The target, a DUF2004 domain-containing protein from Bacteroidaceae, presents a site crowded with aspartates and glutamates. They spread across strands and loops, interrupted by an arginine and a few aromatic and aliphatic side chains. Water solvates such a surface well, so a binder has to compensate for the water it displaces.

The binder is a nanobody, numbered sequentially along its chain rather than by an antibody scheme. Every structure and every effect on binding here is computed from a predicted complex, not measured.

Target sequence: MSKKNITYFGEVDNKEEDYFEGHVMICNKDAELDLDFCNYEGNPKDWSAELEGYLSNLLKYKTEIDKSILKDYEDGGTTNEYVRWHLDEWGDNVDDLLPNADSTKTREEQFLSLLLQRVERISFYPGDNHYAVWDYMIDSENSDEIVVVHTDNKGKILDITWES

Starting nanobody: QVQLVESGGGVVQPGRSLRLSCAASGFRVFRYKMGWYRQAPGKQRELVASIGRSAKNINYADSVKGRFTISRDNSKNTMYLQMNSLKPEDTAVYYCATLPSPGSPEEPYWGQGTQVTVSS

The predicted pose of the binder on its target:
């Protein structure tokens, strides 16, 4: 049988379709999962152990990704541009998002802390070196801007980008 | 090749419903902010509804709020516009399109349009 039960996704039959959806709770928020076989050329049955291995380490990889986002911010990288753009463009709207509950933290620190809790989607691409793509969105109802982190199939961080 | 194809337009009586579909190829619908525009004869093209890369970021023109619902189905790579309680003023050619964003100022992709006519 080409059908497989995959954690968070349910039944997956990649001979019938090449795209599947799932869900997982991260930081008490529902994150969307995508499984996309668009670049997969291997045996239909050889992909599932790789995916289950990644999924079993999801929270570990999240912790490592969060650290990399924070370092990227400190180094003045893509995450820094993302935070600065929102603070500059949103002005008073950021106050609604970041209520001033802790006077010991800057708005930048509060923004980053919130961003790290806001994984919107993780997309998986069997057969691609950029195996998993993590979308962090500060406010998915009001901003289309995404901090995107790419990893390989073992959670090694390959790239951090800002996408819309 | 990137392509957007609208369907579901037609002629209906006031108060009835239509569902428009926008089938995408060459990209995934959830990778862009997308929307529906309409253009009535003699009028400017107007944005009717938009849906962000997150399906939670949805906006409507005041004239259709409460009557129209935008949605998408990622597995079918298709965006929809459910149009309820149609009025003659909704008569227009409806287009689906990608929308520009600050991080991605590329030119939008447009469909060819589908005619919606609401008349008694």
């Amino acid at each position: 049988m080409s059908k497989k039960n995959i954690t968070y996704f349910g039944e997956v039959d990649n001979k019938e379709e090449d795209y599947f959806e799932g869900h997982v709770m991260i930081c008490n928020k529902d994150a969307e999962l995508d499984l996309d076989f668009c670049n997969y050329e291997g045996n239909p049955k050889d992909w599932s152990a790789e995916l289950e291995g990644y999924l079993s380490n999801l929270l570990k990889y999240k912790t490592e990704i969060d650290k990399s986002i924070l370092k990227d911010y400190e180094d003045g990288g893509t995450t820094n541009e993302y935070v600065r753009w929102h603070l500059d463009e949103w002005g008073d709207n950021v106050d609604d998002l970041l209520p001033n509950a802790d006077s010991t933290k800057t708005r930048e620190e509060q923004f980053l802390s919130l961003l790290l809790q806001r994984v919107e989607r993780i997309s998986f691409y069997p057969g691609d070196n950029h195996y998993a793509v993590w979308d962090y969105m500060i406010d998915s109802e009001n901003s289309d801007e995404i901090v995107v982190v790419h990893t390989d199939n073992k959670g090694k961080i390959l790239d951090i980008t800002w996408e819309s | 090749q990137v392509q957007l194809v609208e369907s579901g337009g037609g002629v209906v009586q006031p108060g009835r419903s239509l569902r428009l579909s926008c089938a995408a190829s060459g990209f995934r619908v959830f990778r862009y902010k997308m929307g529906w525009y309409r253009q009535a004869p003699g009028k400017q093209r107007e944005l009717v509804a938009s849906i962000g890369r997150s399906a939670k970021n949805i906006n409507y023109a005041d004239s259709v709020k409460g009557r129209f619902t935008i949605s998408r189905d990622n597995s079918k790579n298709t965006m929809y516009l459910q149009m309820n309680s149609l009025k003659p003023e909704d008569t227009a050619v409806y287009y689906c399109a990608t929308l520009p964003s600050p991080g991605s100022p590329e030119e939008p992709y447009w469909g060819q349009g589908t005619q919606v006519t609401v008349s008694s």

Trial 1 puts valine in place of Phe30 in CDR1 and tryptophan in place of Arg53 in CDR2. My prediction is that the pair greatly strengthens binding. Val30 keeps the phenylalanine's contact with target Tyr19 but leaves Asp34 and Arg121. Trp53 gives up salt bridges to target Asp135 and Glu163 and lies against Ile146 and Glu163. Meanwhile, binder Arg31 gains salt bridges to target Asp34 and Asp36, which may offset that loss. Neither mutation can be credited alone, and both are carried forward.

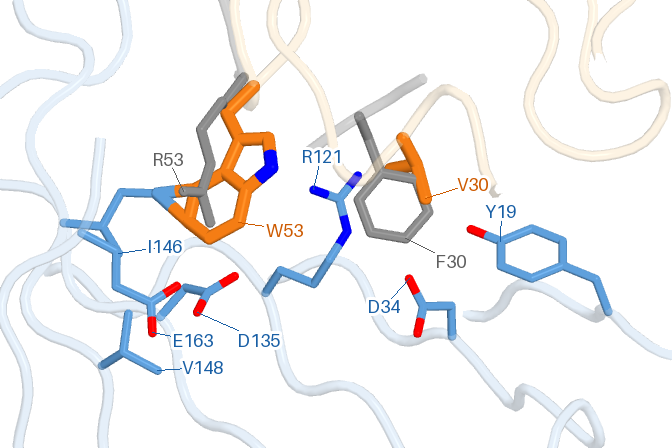
Tryptophan in place of Arg53 and valine in place of Phe30, with old side chains gray, new ones orange, and target residues including Tyr19, Ile146 and Glu163 blue. The close-ups each come from a single predicted structure, whose polar contacts are dashed; some don't hold up in repeat predictions, and the text doesn't count them.

With the best design so far as the baseline, trial 2, asparagine in place of Arg31 and leucine in place of Trp53, sharply lowers predicted affinity. The variant has no reliable docked position. Asparagine lacks the charge that paired Arg31 with target Asp34 and Asp36, and leucine offers target Ile146 less surface, so either could contribute.

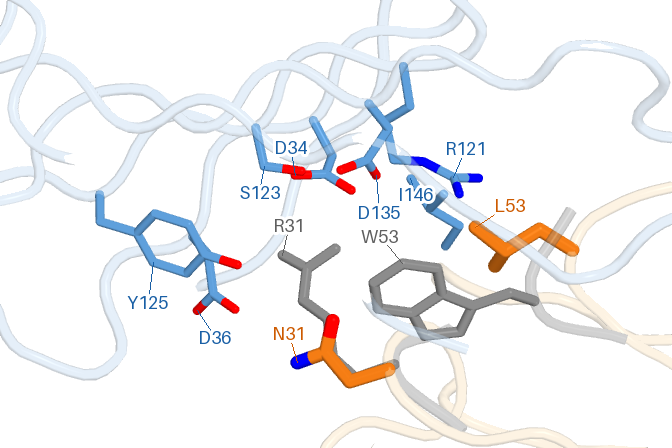
Asparagine in place of Arg31 and leucine in place of Trp53, overlaid on the earlier pose near target Asp34, Asp36 and Ile146.

Consider trial 3, glutamate in place of Arg28 in CDR1 and methionine in place of Trp53. It badly hurts modelled binding. Arg28 formed salt bridges with target Asp18 and Asp36 and rested on Tyr19, whereas Glu28, plausibly repelled, finds no lasting partner. The nanobody docks differently, with Met53 against target Thr161 and Glu163.

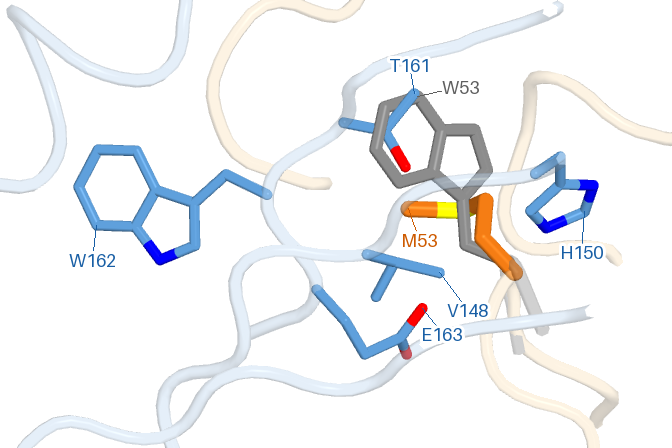
Methionine in place of Trp53, with the old binder overlaid on the new pose near target His150, Thr161 and Glu163.

In trial 4, I expect isoleucine in place of Arg28 and tyrosine in place of Lys56 in CDR2 to weaken binding greatly. No dependable complex emerges. Both mutations remove a positive charge that had an acidic partner, which for Lys56 is target Glu120.

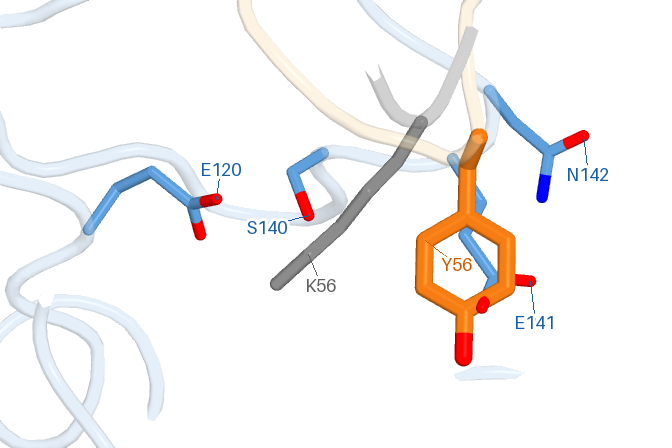
Tyrosine in place of Lys56, overlaid on the earlier pose near target Glu120, Ser140 and Glu141.

Against the best design so far, trial 5, asparagine in place of Gly52 and aspartate in place of Lys56, gives much lower computed affinity. The binder's placement is uncertain. Aspartate would bring like charge toward target Glu120 and Glu141, while asparagine adds bulk where CDR2 only grazed target Asp144.

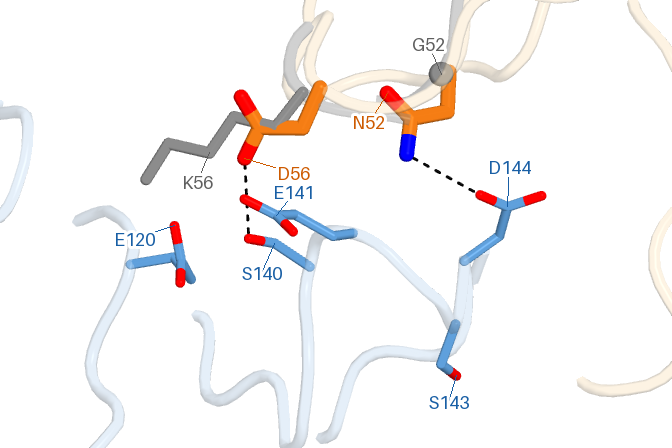
Aspartate in place of Lys56 and asparagine in place of Gly52, with target Glu120, Glu141 and Asp144.

Take trial 6, threonine in place of Ser54 in CDR2 and glutamate in place of Ser101 in CDR3. It is predicted to hurt binding severely. Thr54 still touches target Glu120 and Met137 but loses the serine's hydrogen bond to the Ser140 backbone, and binder Asn57 parts from target Asn142. Glu101, like the serine before it, hydrogen-bonds to target Ser164. The cost may lie in the disturbed CDR2 contacts or the added negative charge.

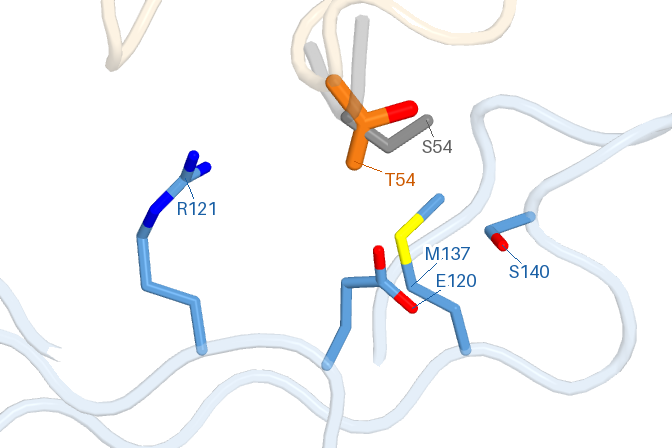
Threonine in place of Ser54, with target Glu120, Met137 and Ser140.

For trial 7, my prediction is that proline in place of Arg31 and asparagine in place of Ser101 make binding far weaker. There is no trustworthy pose to inspect. Proline cannot reproduce the arginine's salt bridges or its hydrogen bonds to target Ser123 and Tyr125, and it may also distort CDR1. The part played by Asn101 is unknown.

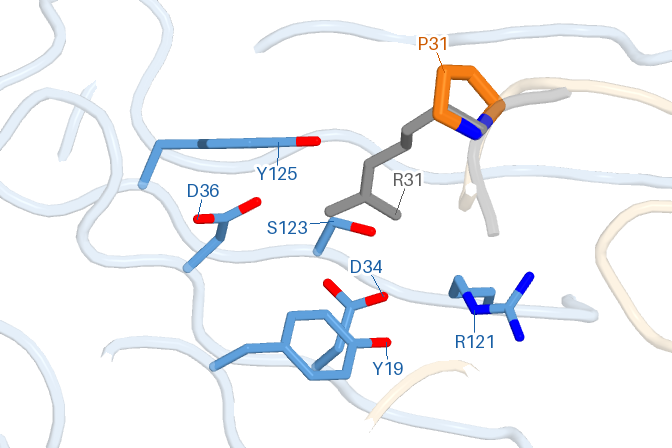
Proline in place of Arg31, overlaid on the earlier pose near target Asp34, Asp36, Ser123 and Tyr125.

Relative to the best design so far, trial 8, serine in place of Asn57 in CDR2 and asparagine in place of Pro102 in CDR3, lowers predicted affinity. Asn57 lay along target Glu141, Asn142 and Asp144, hydrogen-bonding to the last, and the shorter serine hardly reaches this loop. Position 102 makes only glancing contact before and after. Binder Arg31 also switches from target Asp34 and Asp36 to Asp135.

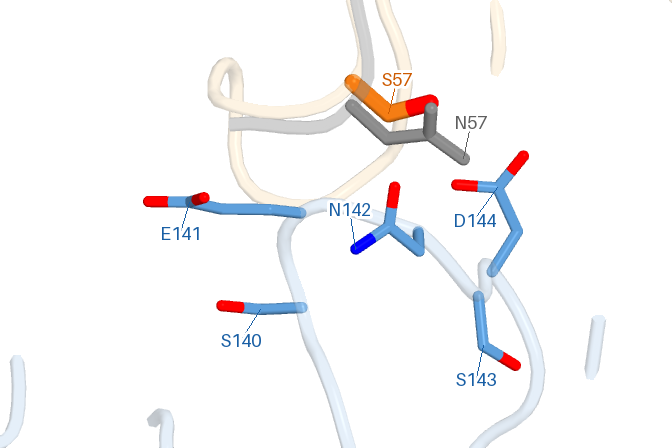
Serine in place of Asn57, beside the target loop from Ser140 to Asp144.

Let's turn to trial 9, asparagine in place of Gly52 with tyrosine in place of Lys56. It does considerable harm to modelled binding. Asn52 merely brushes target Asp144, as glycine did. Tyr56 sits against target Glu120 and Ser140 without the lysine's salt bridge, suggesting that packing is a poor substitute for charge here. Binder Arg31 again moves to target Asp135.

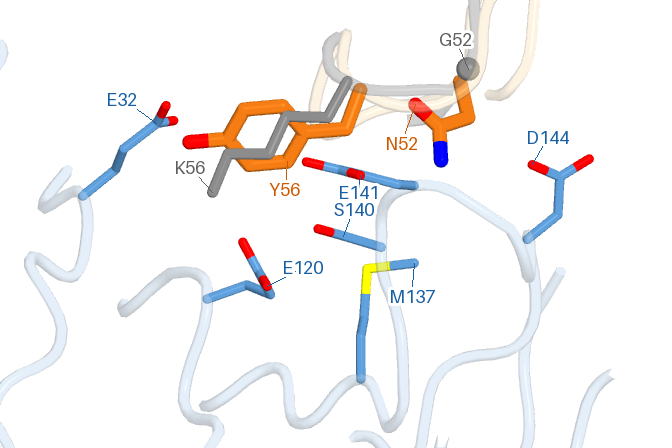
Tyrosine in place of Lys56 and asparagine in place of Gly52, with target Glu120, Ser140 and Asp144.

In trial 10, I expect serine in place of Arg28 and alanine in place of Gly52 to weaken binding substantially. The nanobody cannot be placed with confidence. Serine is short and neutral, so it cannot replace the arginine's salt bridges to target Asp18 and Asp36. Alanine might also restrict the CDR2 backbone.

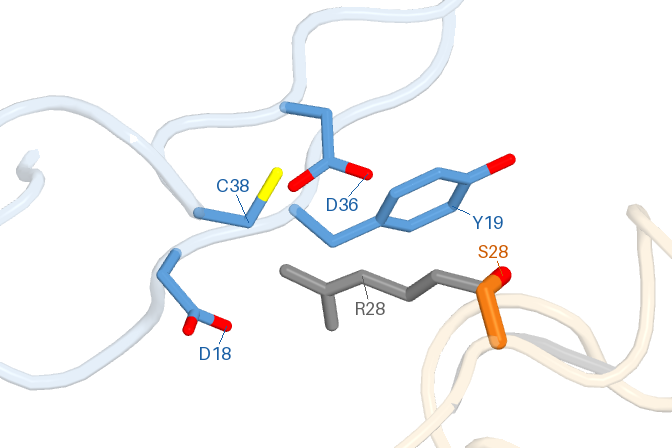
Serine in place of Arg28, overlaid on the earlier pose near target Asp18, Tyr19 and Asp36.

Compared with the best design so far, trial 11, aspartate in place of Arg28 and arginine in place of Lys33, both in CDR1, cuts computed affinity steeply. The docking is again unresolved. Arginine could in principle preserve the lysine's salt bridge to target Asp144, making the charge reversal beside target Asp18 and Asp36 the likelier cause.

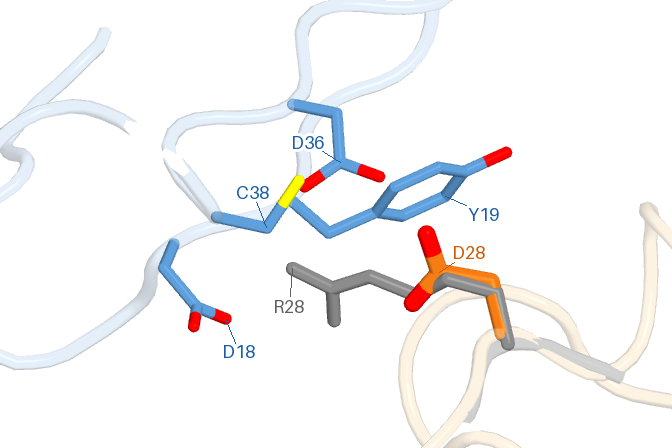
Aspartate in place of Arg28, overlaid on the earlier pose near target Asp18, Tyr19 and Asp36.

Consider trial 12, arginine in place of Trp53 and threonine in place of Ser54. It hurts predicted binding. Arg53 restores salt bridges to target Asp135 and Glu163 and keeps contact with Ile146, but Thr54 again lacks the hydrogen bond to the target's Ser140 backbone. Binder Arg31 trades target Asp34 and Asp36 for Asp135. Threonine's extra methyl group may fit poorly, although its effect is not isolated.

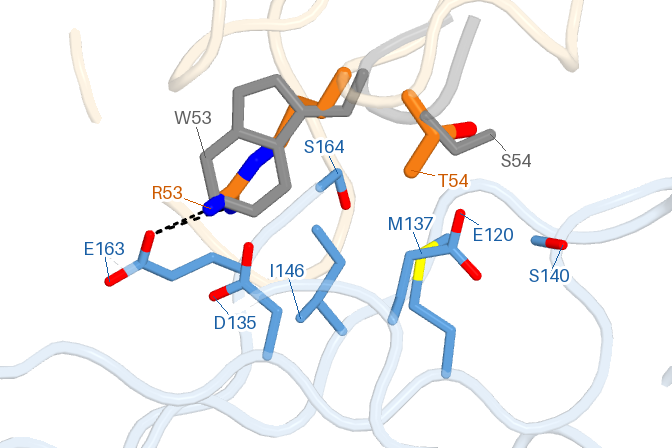
Arginine in place of Trp53 and threonine in place of Ser54, with target Asp135, Ser140, Ile146 and Glu163.

For trial 13, my prediction is that aspartate in place of Asn57 and threonine in place of Ser101 leave binding much weaker. No convincing arrangement of the complex appears. Aspartate would replace an amide that hydrogen-bonds to target Asp144 with a carboxylate likely to repel it. Whether Thr101 adds to the damage is unclear.

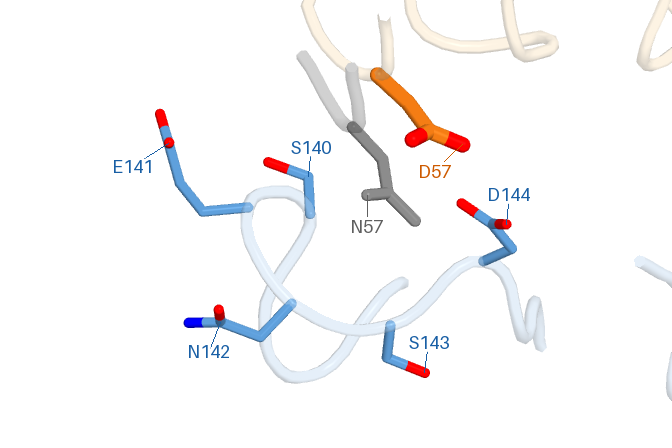
Aspartate in place of Asn57, with target Glu141, Asn142 and Asp144.

With the best design so far as the baseline, trial 14, arginine in place of Trp53 and glycine in place of Ser101, greatly raises predicted affinity. Arg53 pairs with target Asp135 and Glu163 while touching Ile146. Gly101 gives up a hydrogen bond to the target's Ser164 backbone, but binder Pro102 now settles against target Trp85, and binder Val30 against target Arg121. Trial 12 shares both the arginine and the shift of binder Arg31 to target Asp135, so the difference lies in having Gly101, keeping Ser54, or both. Glycine may free CDR3 to seat its proline. Both mutations are carried forward.

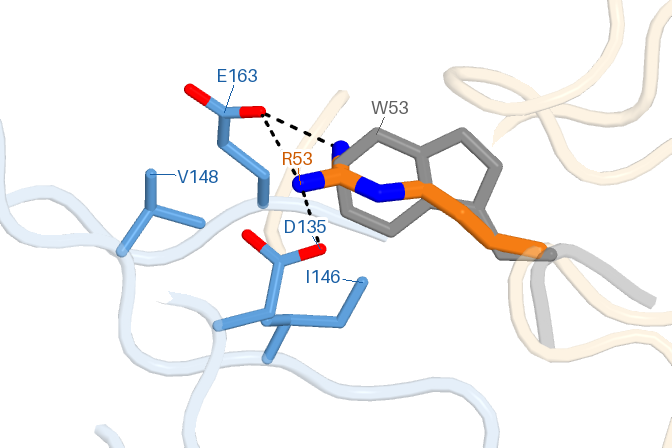
Arginine in place of Trp53, with target Asp135, Ile146, Val148 and Glu163.

Take trial 15, tryptophan in place of Arg53 and threonine in place of Lys56. It badly hurts modelled binding. Trp53 spreads over target Glu120, Arg121, Asp135, Met137 and Ile146, while Thr56 only skims target Glu141. Both positions lose their salt bridges, and binder Ser54 comes away from target Glu120 and Met137. The broad aromatic contact apparently cannot repay these losses.

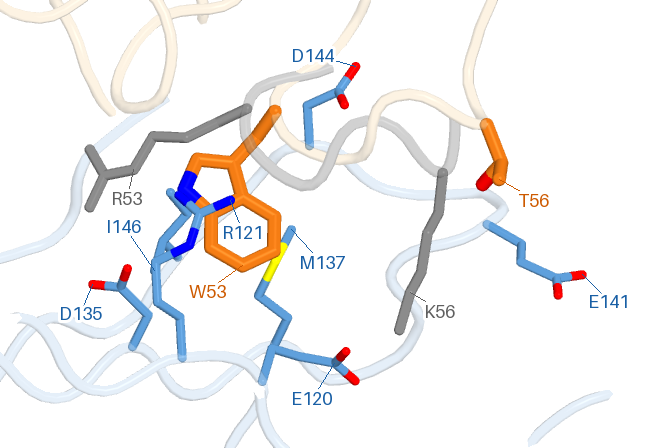
Tryptophan in place of Arg53 and threonine in place of Lys56, with target Glu120, Asp135, Met137 and Glu141.

In trial 16, I expect asparagine in place of Arg28 and glutamate in place of Pro102 to weaken binding greatly. Asn28 stays on target Tyr19 but offers Asp36 only a hydrogen bond. Glu102 leaves the proline's site on target Trp85, Glu145 and Trp162 for Glu163 and Ser164. The pose shifts, and binder Arg31 and Ser54 lose polar contacts, so the disruption seems to extend beyond the mutated residues.

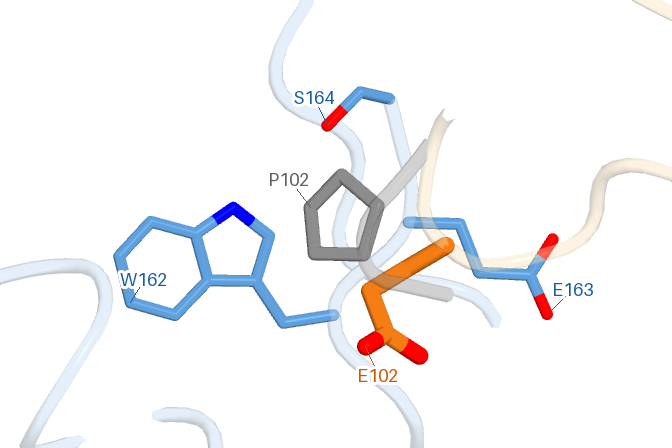
Glutamate in place of Pro102, with the old binder overlaid on the new pose near target Trp162, Glu163 and Ser164.

The highest-ranked design is that of trial 14. It differs from the start by valine in place of Phe30 and glycine in place of Ser101, has a confidently modelled interface, and is predicted to bind far better.

Final nanobody: QVQLVESGGGVVQPGRSLRLSCAASGFRVVRYKMGWYRQAPGKQRELVASIGRSAKNINYADSVKGRFTISRDNSKNTMYLQMNSLKPEDTAVYYCATLPGPGSPEEPYWGQGTQVTVSS

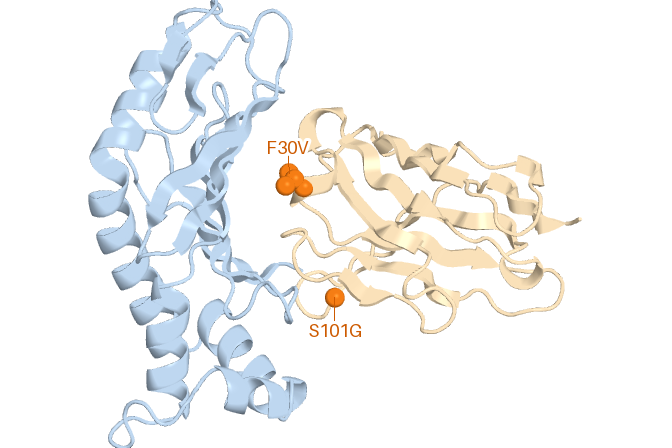
The whole final complex, with the target pale blue, the binder pale orange and the side chains that differ from the start as orange spheres.

The predictions favor a binder that meets this target's carboxylates with long, positively charged side chains. In CDR1, Arg28 pairs with target Asp18 and Asp36, Arg31 with target Asp135, and Lys33 with target Asp144. In CDR2, Lys56 pairs with target Glu120, and Arg53 with target Asp135 and Glu163. Position 53 depends on context, since tryptophan also appears there in an improved design, and both residues cover target Ile146.

Around those charges, the predictions favor smaller residues: Val30 against target Arg121, Ser54 hydrogen-bonded to the target's Ser140 backbone, and Asn57 to target Asp144. They also favor glycine at binder positions 52 and 101, with Pro102 resting on target Trp85 and Trp162. Because the mutations come in pairs, these individual preferences remain inferences. On that evidence, avoid removing the charge at binder positions 28, 31 or 56, branching the side chain at 54, shortening it at 57, or bringing more acidic residues to this already acidic surface.